A tryptophan near the start of the target chain offers a broad aromatic face at a site otherwise rich in charged side chains. The target is a bacterial inosine-5'-monophosphate dehydrogenase, possibly just one domain of it, and the binder is an 88-residue helical minibinder.

Target sequence: MQSTTVKDWMKDLVVFINPDATVTEGLALMRHRYSDSLIIEKTSDNAAYGIVTSIDISDKIVAQGKNPAETKMRELMVSPVITVPLNMVIGECADLMLKHHIHHLPVADNSGNIVGMISSSDFLVVAEAMGTNFKERSLH

Starting binder: MDEYDETVLEYLREVRRALERISGGPTIADFFFAIHTFQRYRRIFKYLSRNSESRAYRRIDRAYFLLVRRLERNAERRAEEEERRERR

Here is the predicted structure of the unmutated complex.
Amino acid sequence: MQSTTVKDWMKDLVVFINPDATVTEGLALMRHRYSDSLIIEKTSDNAAYGIVTSIDISDKIVAQGKNPAETKMRELMVSPVITVPLNMVIGECADLMLKHHIHHLPVADNSGNIVGMISSSDFLVVAEAMGTNFKERSLH
Amino acid sequence: MDEYDETVLEYLREVRRALERISGGPTIADFFFAIHTFQRYRRIFKYLSRNSESRAYRRIDRAYFLLVRRLERNAERRAEEEERRERR
């Protein structure tokens, strides 16, 4: 499958939030941006990006009875994030995510900057495109 | 003349609906609906055109770029307004 890398299929609008923002602020951002994940920004005290997903909030806030207005994003995040490079073949990325039970995976450039997000739902888009015919001048 | 199968025509209709949602005073929900729609279909059309020129892809890609720019500017303006209110 030509031109089929993570770069080709990732969401390139990444939603970032400060680690000192409250979970309430994170929930509002997720709702307003239609995103079920947030990248937690690096700070002077935390040199690695983090990630928080809607599942993390369910498990850590709701199940544990924490007050989201008094809980910081840094307290929920998984850090450091595991990332994939832009040039990874999309099929390899899907296989990696399946084997490790990962549903959201940030995409990093060679400098370590987060430039995208690939998720399980993006593979549905890949599959749909693979099954779609495009009119071609290949007959006769 | 470009001819598309029925599935591709359905994709173009979805893109058209998104464009209509953002005309004439769109809500925040309308903006994000359009952004997600354009993001989905720009990727599909990029794949379908496979290294060839495609008017559909270029139009969708441009629409997505402009909407993301508008979102970023709105976020910057809201942050500046919040900062000013906190100082008063």

All structures are modelled, and every effect comes from comparing predicted interfaces, not from measurement. Each trial makes replacements in the incumbent, the best binder so far, and is judged against it.

## Trial 1: F32L

Phe32, in the binder's second helix, rests against the target's His32, Arg33 and Tyr34. With F32L, predicted binding is weaker. The model cannot place the variant reliably, so contacts offer no explanation, though leucine may be too small to stand in for the ring.

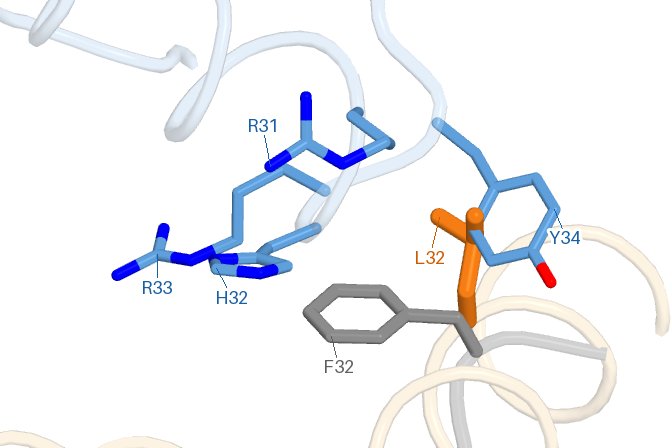
F32L laid onto the earlier pose near target Arg31 to Tyr34, with the old side chain gray, the new one orange and target residues blue. Dashes in these pictures mark polar contacts in a single prediction; the text follows the consensus of the predictions, so the two can differ.

## Trial 2: R43D

Arg43, also in helix 2, lies against the target's Trp9, hydrogen-bonds to its backbone and forms a salt bridge with Asp122. R43D makes predicted binding much weaker, and no trustworthy pose emerges. Aspartate is probably too short to cover the tryptophan, and it brings a negative charge toward an acidic partner.

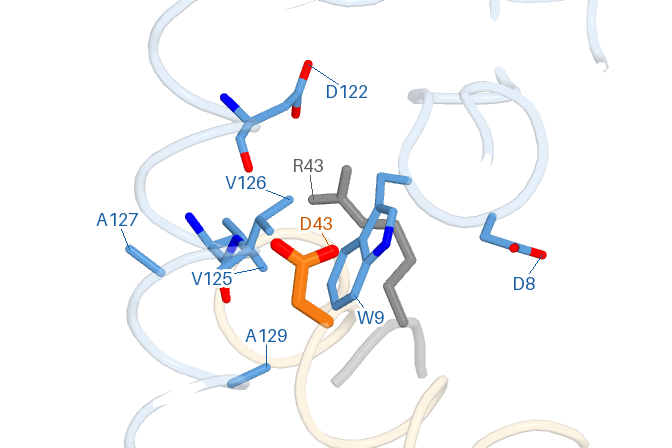
R43D laid onto the earlier pose near target Trp9, Asp122 and Val125.

## Trial 3: F32L and R43N

This trial pairs F32L, beside the target's Arg33, with R43N, at the contact with its Trp9 and Asp122. Predicted binding is far weaker, and the pose is again uncertain. The loss exceeds that of F32L alone, suggesting that a neutral side chain cannot supply arginine's reach and charge either.

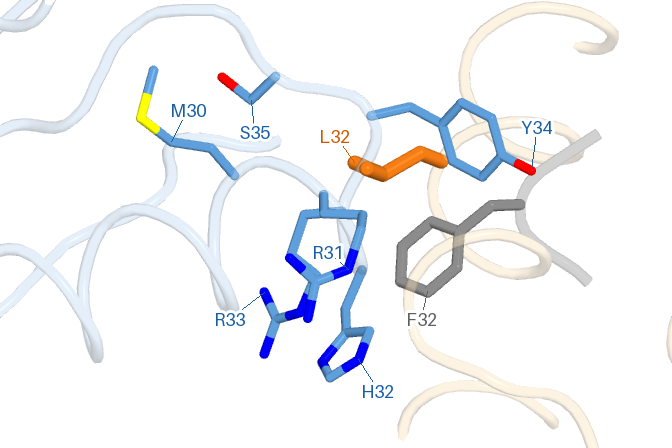
F32L laid onto the earlier pose near target His32, Arg33 and Tyr34.

## Trial 4: D61Y

D61Y replaces an aspartate in helix 3 that has no steady contact with the target. Predicted binding becomes much stronger, and the variant is the new incumbent.

Tyr61 only grazes the target's Glu136, but the pose shifts. Binder Tyr4 moves from target Phe134 to Glu136, binder Thr7 hydrogen-bonds to Lys135, and binder Phe32 trades Tyr34 for Leu13. The tyrosine's own contact hardly explains the gain; removing a negative charge near Glu136 may permit a better seating.

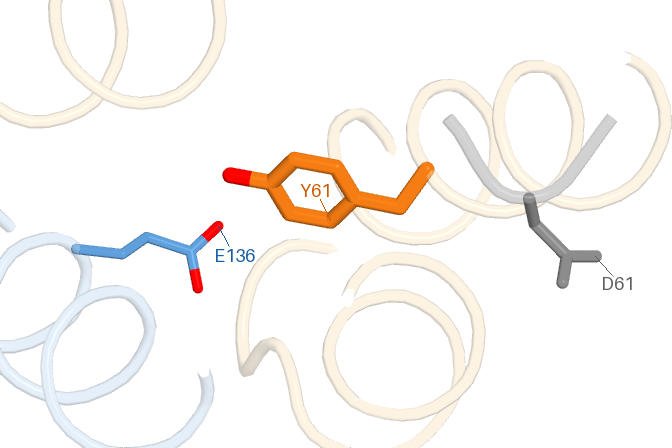
D61Y near target Glu136, with the old binder laid onto the new pose.

## Trial 5: H36N and Q39S

In helix 2, His36 packs against the target's Tyr34 and hydrogen-bonds to the backbone there and at Arg33, while Gln39 bonds to the target's Asp12. After H36N and Q39S, predicted binding is about the same. Both smaller side chains merely brush the target, so those bonds seem to contribute little overall.

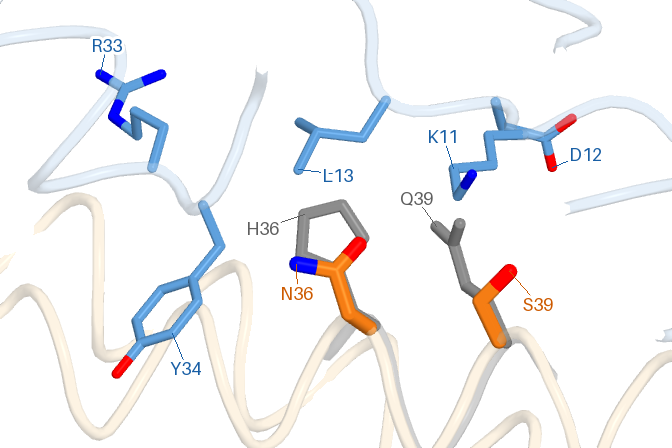
H36N and Q39S near target Lys11, Asp12, Arg33 and Tyr34.

## Trial 6: N51E

Asn51, at the end of helix 2, touches the target's Met1 and bonds to the backbone of Gln2. N51E leaves predicted binding essentially unchanged. The glutamate makes only glancing contact, suggesting that little depends on this position.

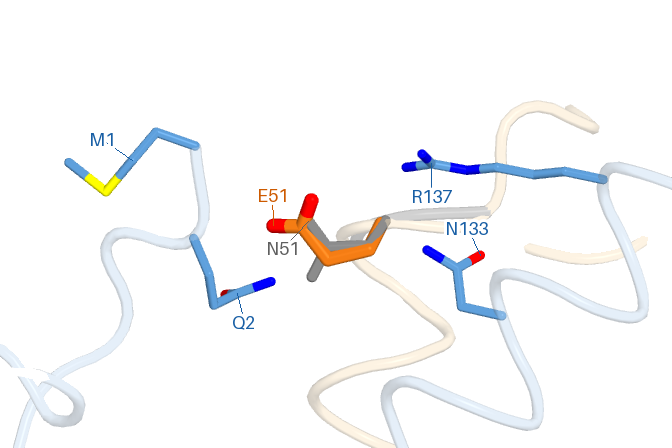
N51E near target Met1, Gln2, Asn133 and Arg137.

## Trial 7: A29R and Y47F

A29R and Y47F both lie in helix 2. Ala29 scarcely reaches the target's His32 and Tyr34, while Tyr47 nestles among its Met1, Ser3, Trp9, Ala129, Met130 and Asn133. Predicted binding is stronger, and both replacements enter the incumbent.

Arg29 hydrogen-bonds to the target's Tyr34 and the backbone of Arg31. Phe47 keeps the same neighbours, and this largely nonpolar pocket may prefer a ring without a hydroxyl. The trial cannot divide the credit.

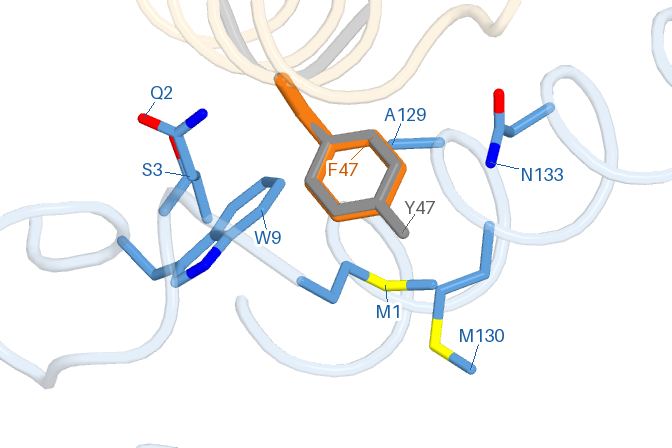
Y47F among target Met1, Ser3, Trp9, Ala129, Met130 and Asn133.

## Trial 8: E53P

Glu53, in the loop after helix 2, forms a salt bridge with the target's Arg137. E53P brings no clear change in predicted binding. Proline packs against target Glu136 and Arg137, perhaps making up for the lost ion pair.

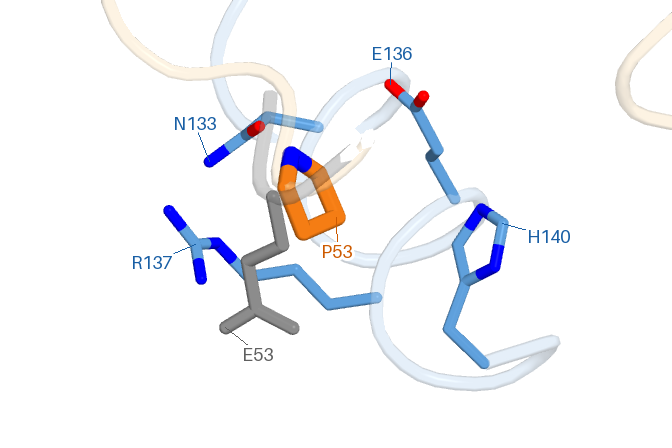
E53P near target Glu136 and Arg137.

## Trial 9: F32L and E76M

Phe32 now contacts the target's Leu13 and Arg33, and Glu76 in helix 3 sits close to the like-charged target Asp12. Combining F32L and E76M gives much weaker predicted binding. Leu32 loses the target's Leu13 and touches Arg33 and Tyr34, while Met76 meets Leu13. Losing the ring probably contributes, but methionine's share is unresolved.

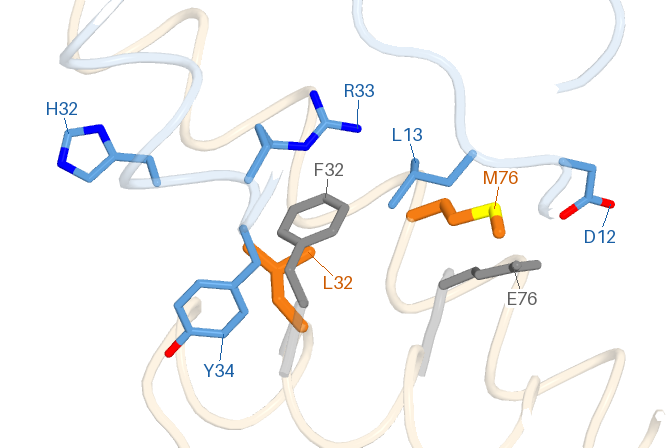
F32L and E76M near target Asp12, Leu13, Arg33 and Tyr34.

## Trial 10: T7H and Y57H

T7H replaces the helix 1 threonine that bonds to the target's Lys135, and T7H's partner, Y57H, replaces a helix 3 tyrosine resting on its Glu136. Predicted binding holds level. His7 bonds to Glu136 while His57 nearly loses touch with it, so gains and losses may cancel.

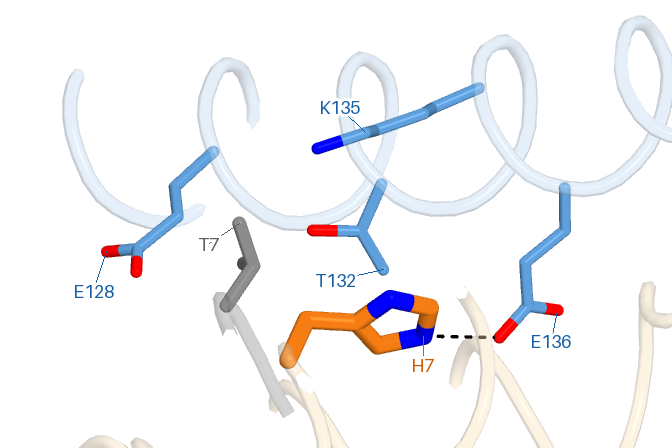
T7H near target Thr132, Lys135 and Glu136.

## Trial 11: E76R

E76R reverses the charge of the glutamate facing the target's Asp12. The result is stronger predicted binding, and this variant becomes the incumbent. Arg76 forms a salt bridge with Asp12 and packs against target Leu13. The gain could come from the new contacts or simply from ending the repulsion.

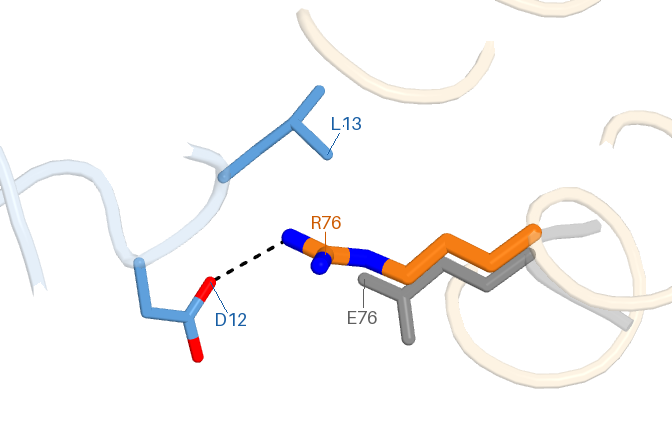
E76R near target Asp12 and Leu13.

## Trial 12: R76V

R76V puts a small nonpolar residue in place of the arginine contacting the target's Asp12 and Leu13. Predicted binding is comparable, so the incumbent keeps Arg76. Valine forms no salt bridge and hardly reaches Leu13, which suggests that the earlier gain came mainly from removing the glutamate.

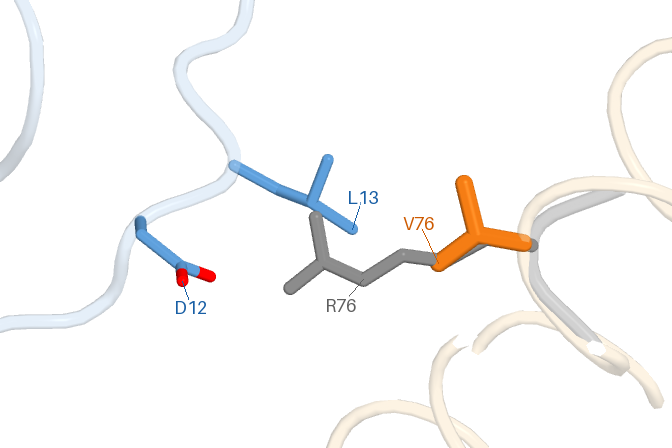
R76V near target Asp12 and Leu13.

## Trial 13: Y4F

Tyr4 in helix 1 lies against the target's Thr132, Lys135, Glu136 and Leu139, and hydrogen-bonds to Glu136. With Y4F, predicted binding stays where it was. Phenylalanine keeps the packing and binder Tyr61 gains a bond to Glu136, so the hydroxyl at position 4 appears dispensable.

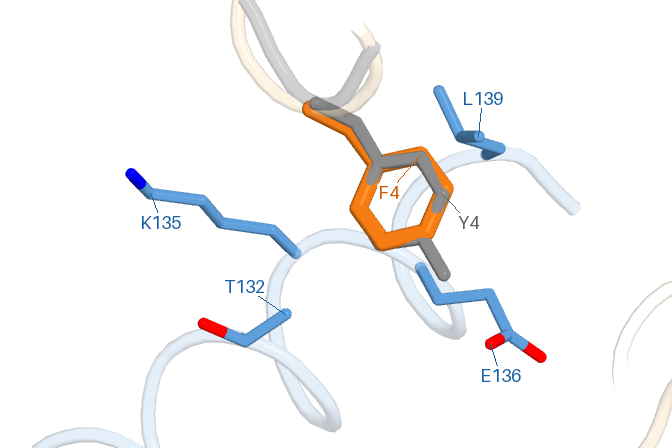
Y4F near target Thr132, Lys135, Glu136 and Leu139.

## Trial 14: F33R and E53P

F33R replaces a helix 2 ring touching the target's Tyr34, and E53P replaces the glutamate bonded to its Glu136 and Arg137. Together they make no appreciable difference to predicted binding. The new side chains pack against the same partners, which may be all these positions need.

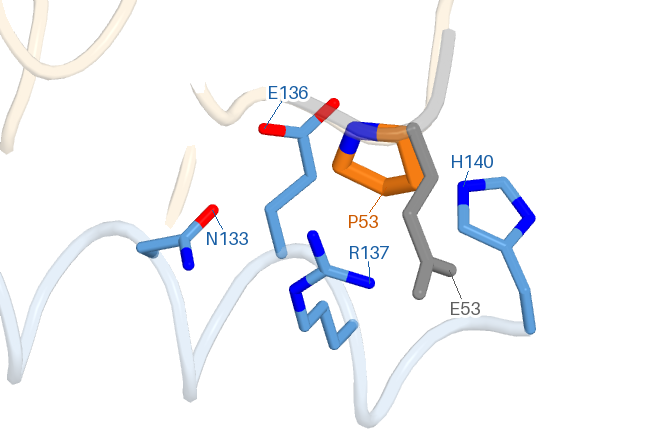
E53P near target Asn133, Glu136 and Arg137.

## Trial 15: F32L

F32L is now made alone in the current incumbent, where Phe32 touches the target's Leu13 and Arg33. Predicted binding is weaker. Leucine contacts target Arg33 and Tyr34 but misses Leu13, and binder His36 loses its bond to the Tyr34 backbone. The larger, flat ring probably fills this space better. The milder loss than in trial 9 hints that methionine added a cost there, although the comparison is against a different incumbent.

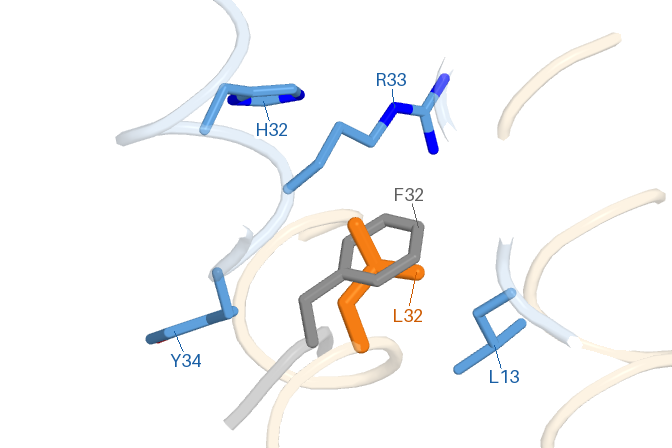
F32L near target Leu13, Arg33 and Tyr34.

## Trial 16: R29P

Arg29 hydrogen-bonds to the target's Tyr34 and Arg31 backbone. Predicted binding is much the same after R29P. Proline only packs against target His32, so arginine's bonds seem optional. This points toward Y47F as the useful part of trial 7, without proving it.

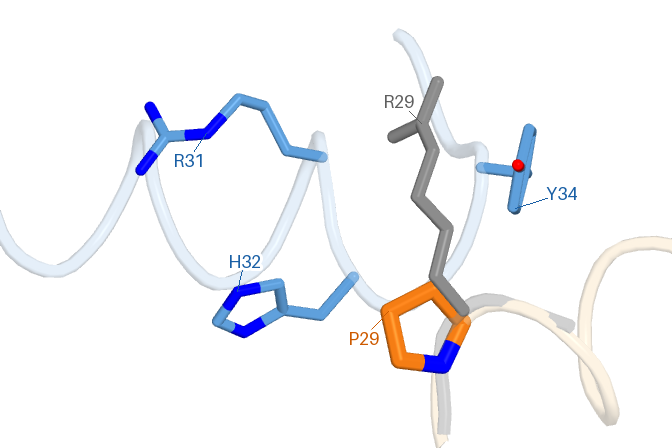
R29P near target Arg31, His32 and Tyr34.

## Trial 17: F33R

Made alone, F33R replaces the ring resting on the target's Tyr34. Predicted binding does not noticeably move. Binder Arg33 keeps that contact, presumably because its long side chain offers enough packing surface.

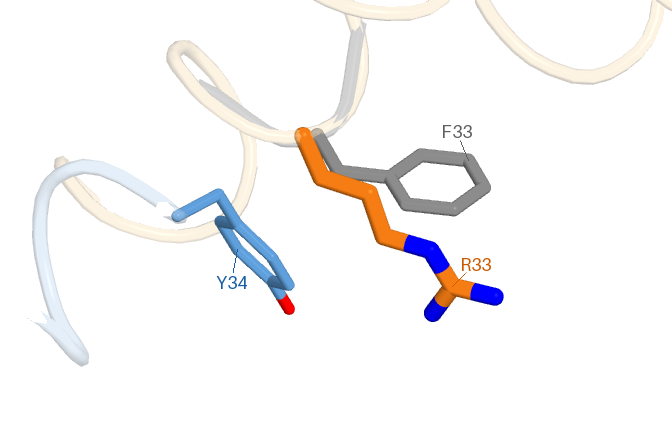
F33R beside target Tyr34.

## Trial 18: Y4N

Y4N exchanges the ring that spans the target's Thr132, Lys135, Glu136 and Leu139 for a small amide. Predicted binding remains similar. Asn4 touches only Lys135 and Glu136, so even the ring seems inessential.

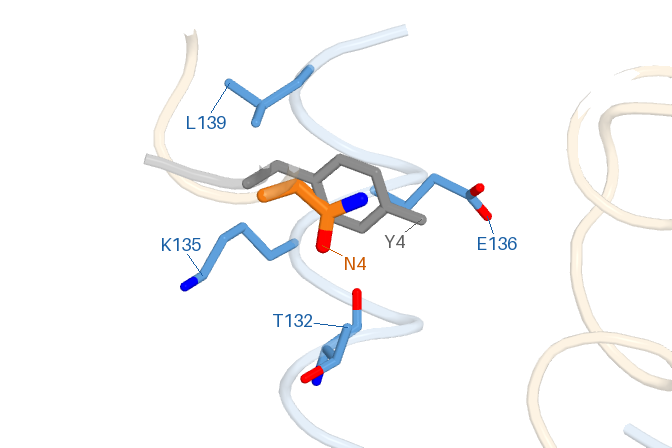
Y4N near target Thr132, Lys135, Glu136 and Leu139.

## What this target wants

The best design is the incumbent from trial 11, carrying A29R, Y47F, D61Y and E76R. Its modelled interface is confident, and its predicted binding is much stronger than the starting binder's.

Final binder: MDEYDETVLEYLREVRRALERISGGPTIRDFFFAIHTFQRYRRIFKFLSRNSESRAYRRIYRAYFLLVRRLERNARRRAEEEERRERR

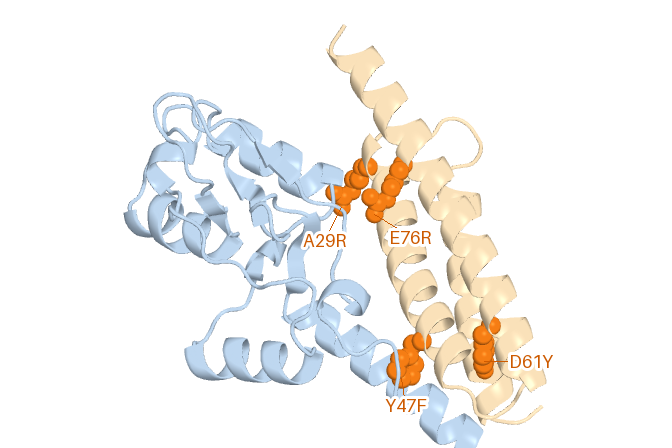
The final complex, with the target pale blue, the binder pale orange and side chains that differ from the start as orange spheres.

The predictions favor an interface built on the binder's second helix. Position 43 calls for arginine, long and positive, to cover the target's Trp9 and pair with Asp122. Position 32 prefers phenylalanine against the target's Leu13 and Arg33. Phenylalanine also suits position 47, in the pocket by the target's Trp9, though it was never tried alone.

In helix 3, the predictions favor tyrosine over aspartate at 61, and arginine or valine over glutamate at 76. Binder positions 4, 7, 29, 33, 36, 39, 51, 53 and 57 tolerate the replacements tried, some only tested in pairs, so a modelled hydrogen bond or salt bridge need not be an important one. The things to avoid are leucine at 32, short side chains at 43, and acidic residues at 43, 61 and 76, near the target's Asp122, Glu136 and Asp12.